Designing a minibinder against ribosomal protein bS6

A lone tryptophan sits on the beta sheet of our target, the small ribosomal subunit protein bS6 from Nitrospinaceae. Around it lie aliphatic side chains, tyrosines and charges of both signs. Our binder has 66 residues and meets this surface with two helices.

Target sequence: MRSYQSVLILKPDLDEGNVDQAVEKITALIQKHSGEVLRLEKWGKKRLAYKVKKNKFGYYLNIYHTCGAGEIPALEKEYKLMDVLIKFLVIVLDEKELERAMSRGTESGEEGEESKASDGEGEKEAKKEPVPAAS

Starting binder: GEEEEEEENYTPEQRRELRRLKRKARRAFRRLERAMERGEEDEELDREFMKAMTEYETVKAEFSAQ

Structure prediction before any mutation:
Amino acid sequence: MRSYQSVLILKPDLDEGNVDQAVEKITALIQKHSGEVLRLEKWGKKRLAYKVKKNKFGYYLNIYHTCGAGEIPALEKEYKLMDVLIKFLVIVLDEKELERAMSRGTESGEEGEESKASDGEGEKEAKKEPVPAAS
Amino acid sequence: GEEEEEEENYTPEQRRELRRLKRKARRAFRRLERAMERGEEDEELDREFMKAMTEYETVKAEFSAQ
């Protein structure tokens, strides 16, 4: 069991409901591969430096999660099958990186509400506010 | 953790190159991430991350197609 960060870029033309559906599917895929979402951050739509699959923009998702060490290649293959994902990168986290990521949400928002990144705290837009996964 | 490289029967030289490229993309993303934490948008950091990410993906696909 190791910790990872999935940086996912979605097609920019998805409405909020479709983004939520994609998030639900990604979460289920992580769980299918013996993982758990620790923190999910919606960075929102950003201009891409160059077109990716004919898109000038992309919707960034930043997900911190666990996964069985041998399961990452299978998870990546499942990401490739999702039409809504135009790019992704899975990064292994060391302990310091994980601690930094989890403490960031505690500083900027309410603590302990790690399951609802898309709902946010209302004091800022939910897209940039990390949802703390740590207790 | 370079499980992806090890799963494809890459040569030792190919594994070293993929690890290097992935670390480069990781570093570029960390710079972008820190800028986002400061509330800054930096097109140069976006470009650097996308370039590094694309380079990694392209080389990985080439090594896998052999």
């Amino acid at each position: 069991m190791r910790s990872y960060q999935s940086v996912l870029i979605l097609k920019p033309d998805l409405d909020e409901g479709n983004v939520d559906q994609a998030v639900e599917k990604i979460t289920a895929l992580i769980q299918k591969h013996s993982g758990e979402v620790l923190r999910l951050e919606k960075w929102g739509k950003k201009r891409l430096a160059y077109k990716v699959k004919k898109n000038k923009f992309g919707y960034y998702l930043n997900i911190y999660h666990t996964c069985g060490a041998g399961e990452i290649p299978a998870l990546e293959k499942e990401y490739k099958l999702m039409d809504v994902l135009i790019k992704f990168l899975v990064i292994v986290l060391d302990e310091k990186e994980l601690e930094r990521a989890m403490s960031r949400g505690t500083e900027s928002g309410e603590e302990g509400e790690e399951s609802k990144a898309s709902d946010g705290e209302g004091e800022k837009e939910a897209k940039k506010e990390p949802v703390p996964a740590a207790s | 953790g370079e499980e992806e490289e090890e799963e494809e029967n890459y040569t030792p030289e190919q594994r070293r190159e993929l690890r290097r490229l992935k670390r480069k993309a990781r570093r570029a993303f960390r710079r972008l991430e820190r800028a986002m934490e400061r509330g800054e948008e930096d097109e140069e950091l976006d470009r650097e991350f996308m370039k590094a990410m694309t380079e990694y993906e392209t080389v990985k696909a080439e090594f896998s197609a052999q």

All structures here are predicted, and every verdict on binding is computed from them rather than measured. Each design is built from and compared with the reference, the best design so far.

Problem. What does D46E do in the binder's second helix?

Solution. Predicted affinity increases. Aspartate forms a salt bridge with target K46. Glutamate instead packs against target L48 and hydrogen bonds to Y60 and the A49 backbone, probably because its extra carbon extends its reach. This becomes the reference.

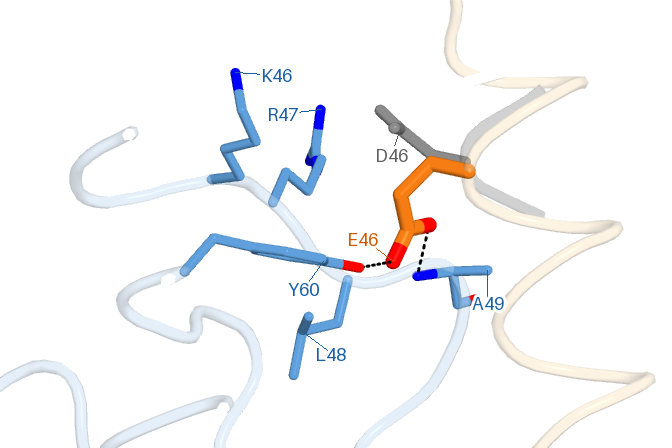
D46E near target K46, L48, A49 and Y60, with the old side chain gray, the new orange and target residues blue. Dashes in these pictures mark polar contacts in a single prediction; the description keeps to bonds found in a majority of the models.

Problem. How do K22R and R34E in the first helix fare with E57F in the second?

Solution. Predicted affinity is far lower, and no reliable pose emerges. In the reference, binder K22 hydrogen bonds to the target's V90 backbone and E57 pairs with target K87. Phenylalanine cannot keep that salt bridge, but the three effects are inseparable.

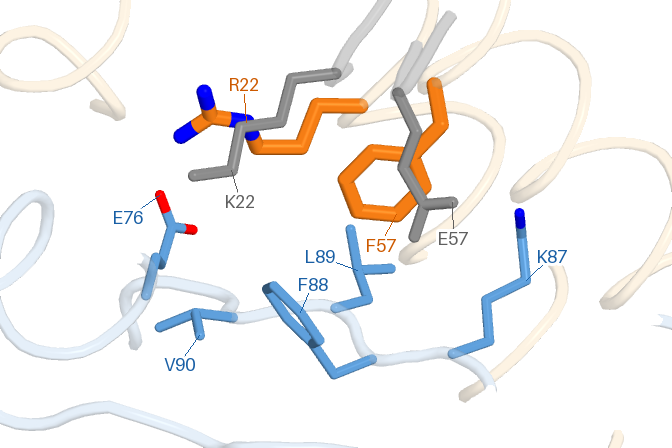
E57F and K22R near target E76, K87 and V90.

Problem. What about A25V, R26M and M36K, all in the first helix?

Solution. They are computed to be strongly unfavorable, leaving the pose uncertain. Binder A25 only grazes target L89, whereas R26 pairs with target E97 and M36 lies against target W43 and K46. Removing a salt bridge or placing lysine beside lysine could each be costly.

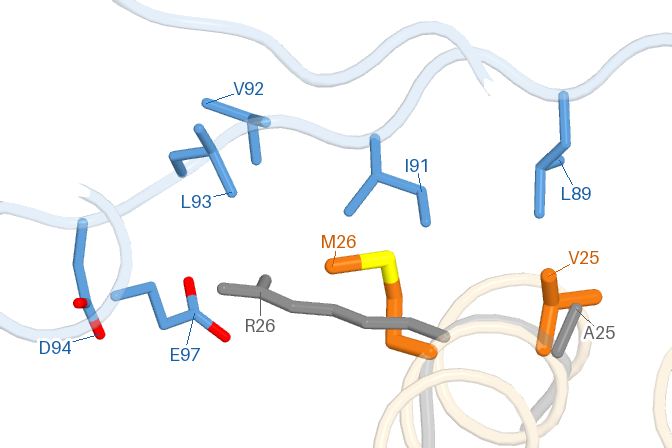
R26M and A25V overlaid on the reference pose, near target L89, I91 and E97.

Problem. Can the first helix take two aspartates, K22D and E33D?

Solution. Predicted affinity decreases sharply, with no dependable pose. Aspartate cannot donate the hydrogen bond that binder K22 gives, and it may be too short to replace E33, which reaches target Q5, Y64 and R104.

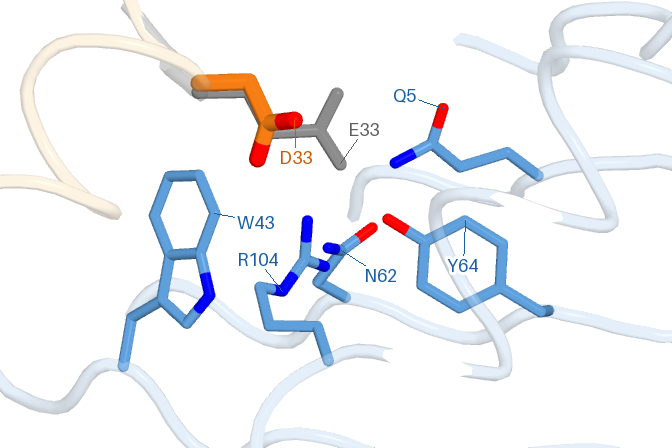
E33D overlaid on the reference pose, near target Q5, W43, Y64 and R104.

Problem. What happens when M36F and M53L replace a methionine in each helix?

Solution. Predicted affinity is higher. Binder F36 keeps target W43 but loses K46, while L53 keeps target K87 and L89 but loses F88. These contacts do not explain the gain, though less flexible side chains may cost less to hold in place. Both mutations enter the reference.

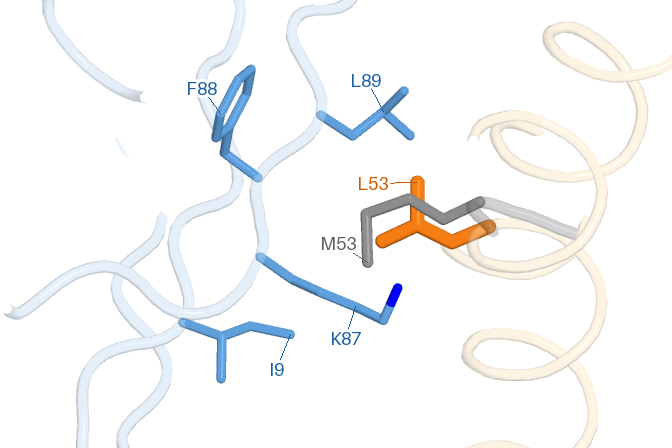
M53L near target K87, F88 and L89.

Problem. Where do E37Y, T54D and S64D take us?

Solution. Predicted affinity is about the same, in a shifted pose. Binder position 37 trades a salt bridge with target R104 for a hydrogen bond to target E41. Position 54 does the opposite, turning its hydrogen bond to target K87 into a salt bridge. Position 64 makes no steady contact. The reference stands.

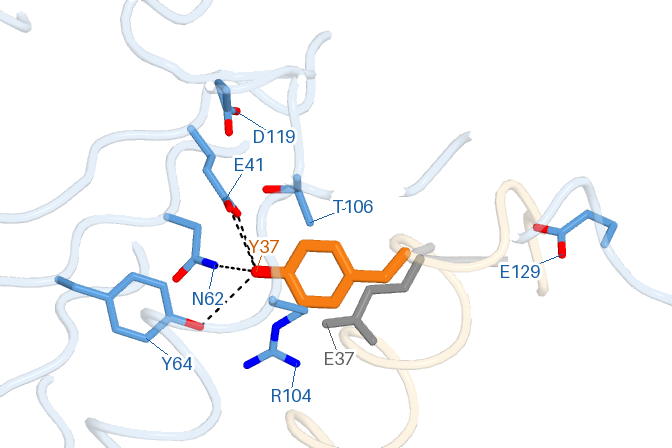
E37Y near target E41, Y64 and R104.

Problem. What does one added hydroxyl, F29Y, do to the first helix?

Solution. It is computed to be highly unfavorable. Phenylalanine packs on target V7 and W43, but the binder now docks differently, with tyrosine against target L48 and A49. The hydroxyl may be hard to accommodate in this particular background.

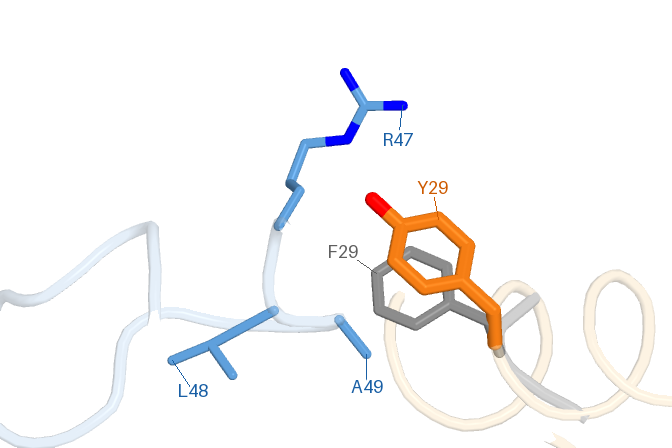
F29Y near target R47, L48 and A49, with the old binder overlaid on the new pose.

Problem. Does reversing a charge with E37R matter?

Solution. Predicted affinity hardly moves. Glutamate pairs with target R104, while arginine pairs with target E41 and sits near the like charge of R104. With both signs available nearby, either residue seems able to find a partner. We keep the reference.

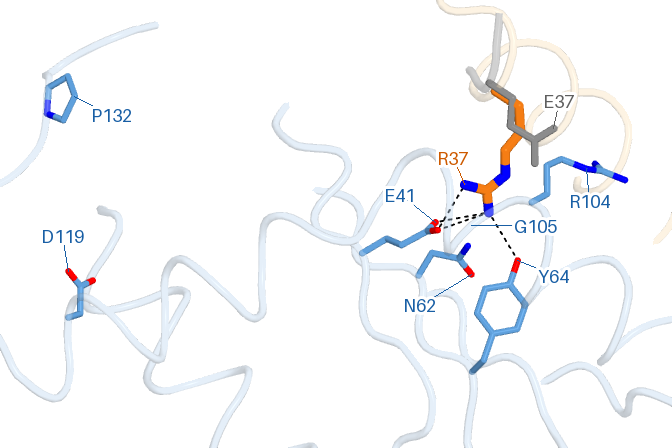
E37R near target E41, Y64 and R104.

Problem. How does the first helix respond to R30F and L32F?

Solution. Predicted affinity stays level, so neither is kept. Binder position 30 gives up polar bonds to target Q5 and E97 for packing on I91 and E97. F32 adds target K46 and Y60 to leucine's contact with W43. Packing may offset the lost bonds.

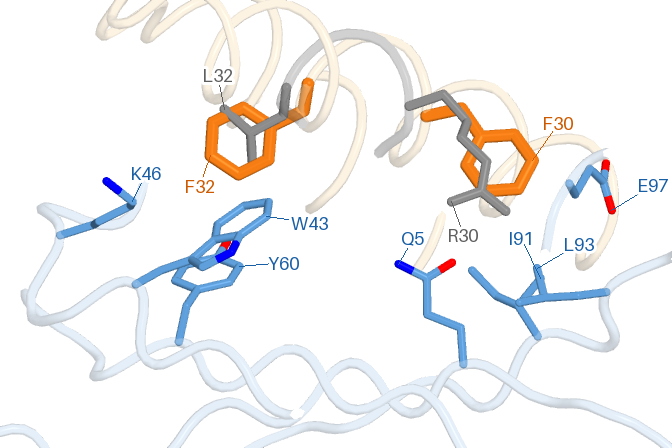
R30F and L32F near target W43, Y60, I91 and E97.

Problem. What follows from R34K with F49P?

Solution. Predicted affinity is much lower, and the pose shifts. Binder position 34 has no steady contact either way. Proline is the likelier cause, since it loses the packing of F49 on target V7 and Y60 and tends to disrupt helices.

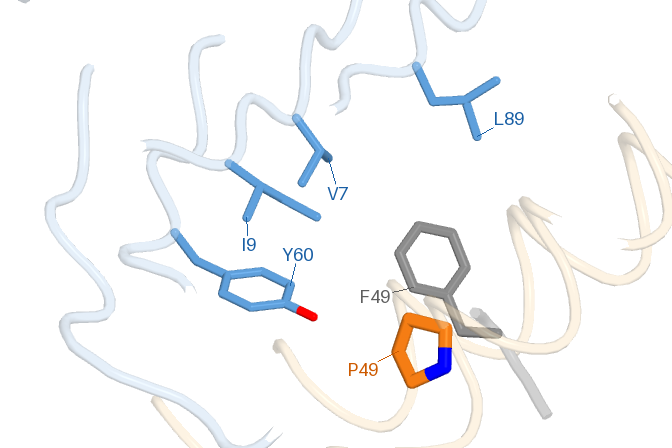
F49P near target V7, Y60 and L89.

Problem. What if F29Y is combined with T54D and S64D?

Solution. Predicted affinity increases. In a shifted pose, binder Y29 packs on target V7 and Y60, and its hydroxyl bonds to N62. Binder D54 again pairs with target K87, and D64 has no steady partner. Since F29Y alone is strongly unfavorable in the model, its effect appears to depend on its companions. All three join the reference.

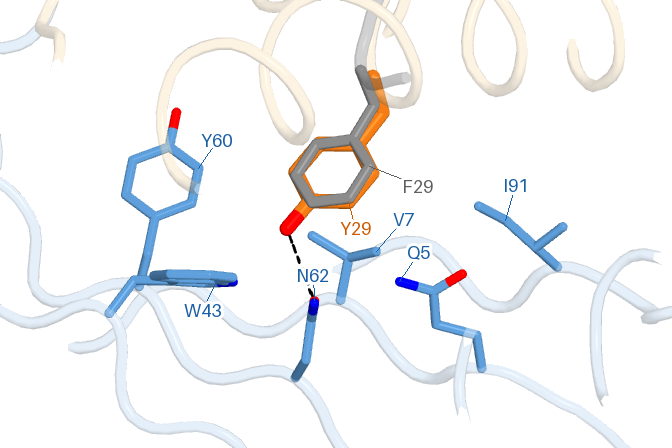
F29Y near target V7, Y60 and N62.

Problem. How do E46M and D54N fare alongside the loop mutation G39L?

Solution. The set is computed to be very unfavorable, and no pose is trustworthy. Methionine cannot keep binder E46's hydrogen bond to target Y60, and asparagine cannot keep D54's salt bridge. Binder G39 has no steady contact, but leucine might strain the turn between the helices.

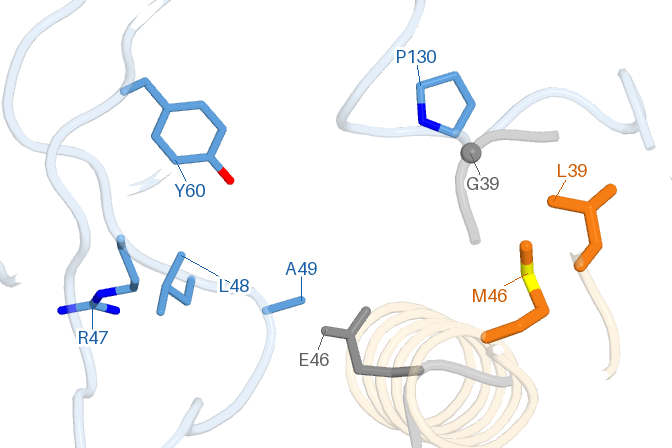
E46M and G39L near target L48, A49 and Y60.

Problem. What comes of Y10H, L32F and E37R together?

Solution. Predicted affinity is higher, giving a new reference. Binder R37 leaves glutamate's salt bridge with target R104 behind, pairing with target E41 and hydrogen bonding to Y64. Binder F32 packs on target Y60 as leucine does, and loop position 10 has no steady contact. Binder E46 also gains bonds to target K46 and A49. No single mutation can be credited.

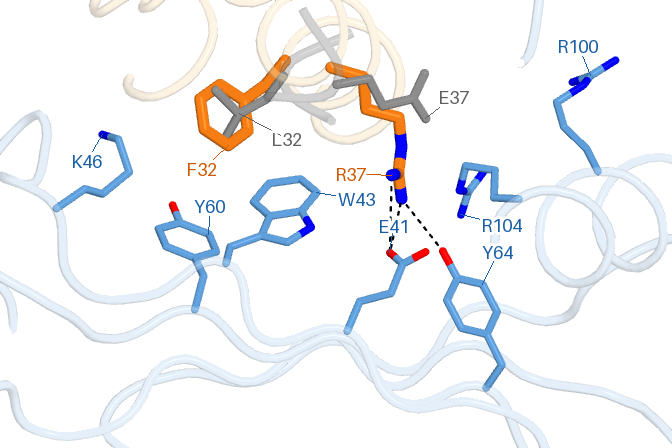
E37R and L32F near target E41, Y60, Y64 and R104.

Problem. Is the second helix sensitive to K51E?

Solution. Predicted affinity is essentially unchanged, and lysine stays. Both residues pack on target Y50 and bond to it through the backbone, which suggests that charge matters little here.

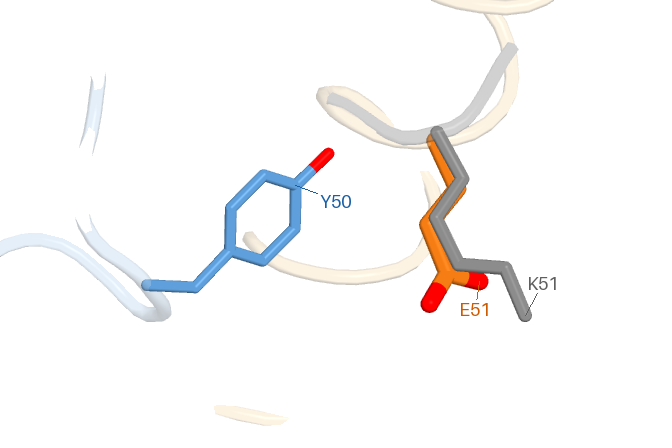
K51E beside target Y50.

Problem. What do R30F, E41D and E44R achieve?

Solution. Predicted affinity remains similar as the pose shifts. Binder F30 again trades polar bonds for packing on target I91. Binder loop position 41 gains a salt bridge with target K46, and position 44 has no steady contact. None is retained.

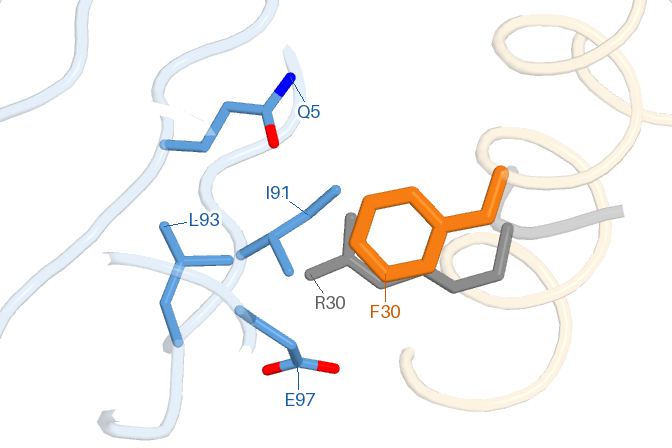
R30F near target Q5, I91 and E97.

Problem. Suppose R30F and E44R come with T11S instead?

Solution. The design is computed to be neutral, and the reference holds. Binder positions 11 and 44 make no steady contact, so the trade at position 30 looks roughly even.

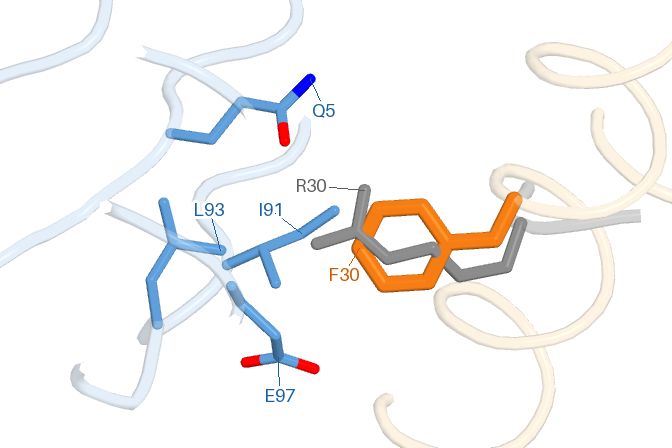
R30F beside target I91, L93 and E97.

Problem. What if E5M, R26Q and E43Q remove three charges?

Solution. Predicted affinity barely changes. Binder position 5 escapes the like charge of target E76, Q26 keeps target I91 but loses the E97 salt bridge, and position 43 loosens its contact with target A49. These effects may cancel, and we carry none forward.

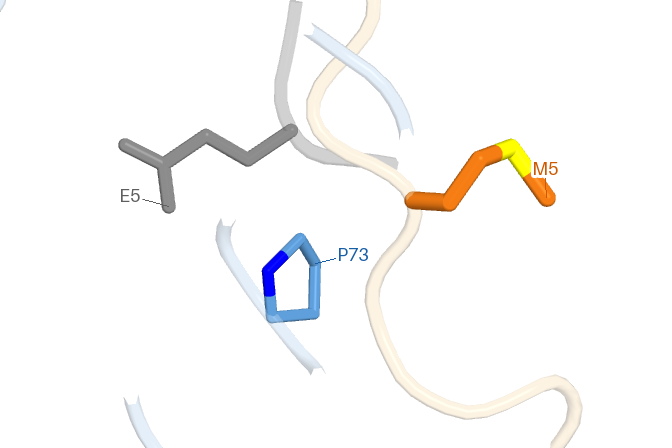
E5M near target P73, with the old binder overlaid on the new pose.

Problem. How do F32L, E46Q and F49Y compare with the reference?

Solution. Predicted affinity decreases. Binder Q46 still bonds to target Y60 but loses the K46 salt bridge and the bond to the A49 backbone. Binder L32 keeps target Y60, and Y49 packs on target L89, which phenylalanine only brushes. Binder Y29 also loses its bond to target N62. The missing charge is one plausible cause.

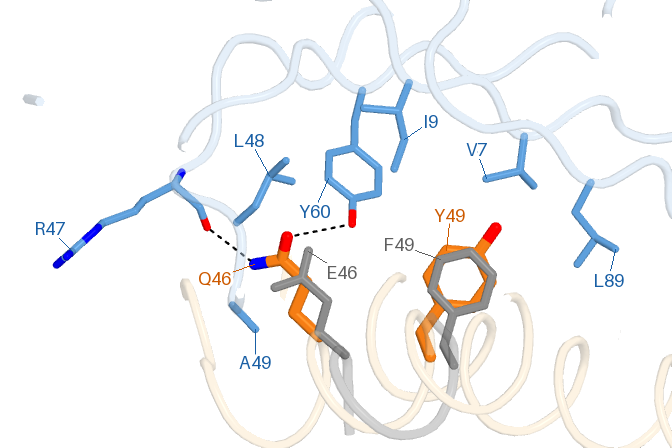
E46Q and F49Y near target A49, Y60 and L89.

Problem. What about R30F with the loop mutation E7D?

Solution. Predicted affinity is comparable, so the reference stays. Either acid at binder position 7 merely skims target P73, and F30 once more exchanges bonds to target Q5 and E97 for packing on I91.

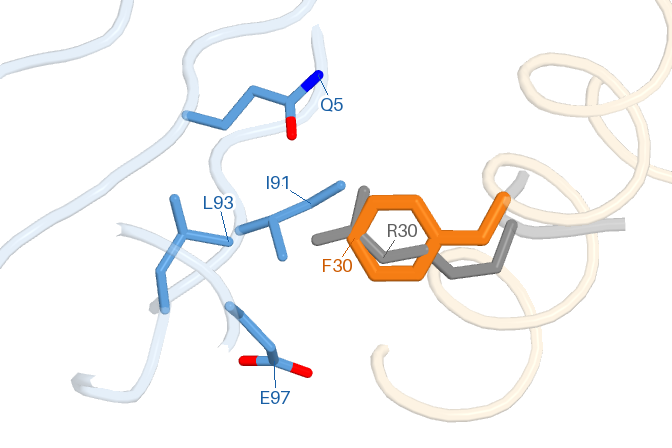
R30F among target Q5, I91, L93 and E97.

The best design carries Y10H, F29Y, L32F, M36F, E37R, D46E, M53L, T54D and S64D. Its modelled interface is confident, and its predicted affinity is far higher than at the start.

Final binder: GEEEEEEENHTPEQRRELRRLKRKARRAYRRFERAFRRGEEDEELEREFMKALDEYETVKAEFDAQ

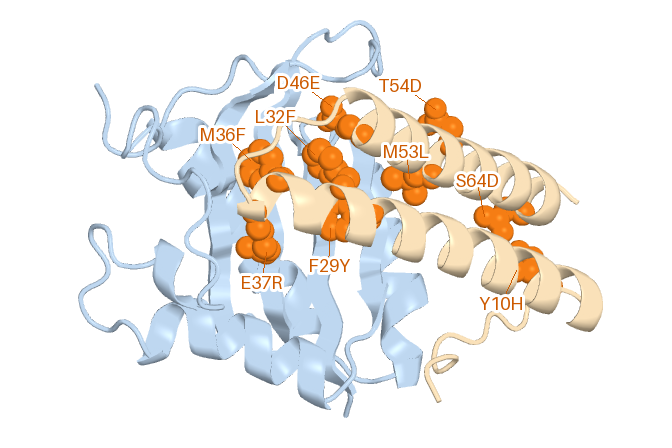
The final complex, with the target pale blue, the binder pale orange and mutated side chains as orange spheres.

What does this target want? The predictions favor aromatic residues at binder positions 29, 32 and 36, against target V7, Y60 and W43, with leucine at 53 on target L89. Tyrosine suits position 29 in the background where it reaches target N62.

Around that core, they favor matched polar partners. Glutamate at binder position 46, the only isolated gain, engages target K46, A49 and Y60. Acids at 54 and 57 meet target K87, lysine at 22 reaches target E76 and V90, and glutamate at 33 bonds to target Q5. Positions 30, 37 and 51 tolerate alternatives.

The predictions argue against proline at 49. They also caution against replacing K22, shortening E33, putting lysine at 36 or neutralizing positions 46, 54 and 57, although each of those warnings comes from mutations tested in groups.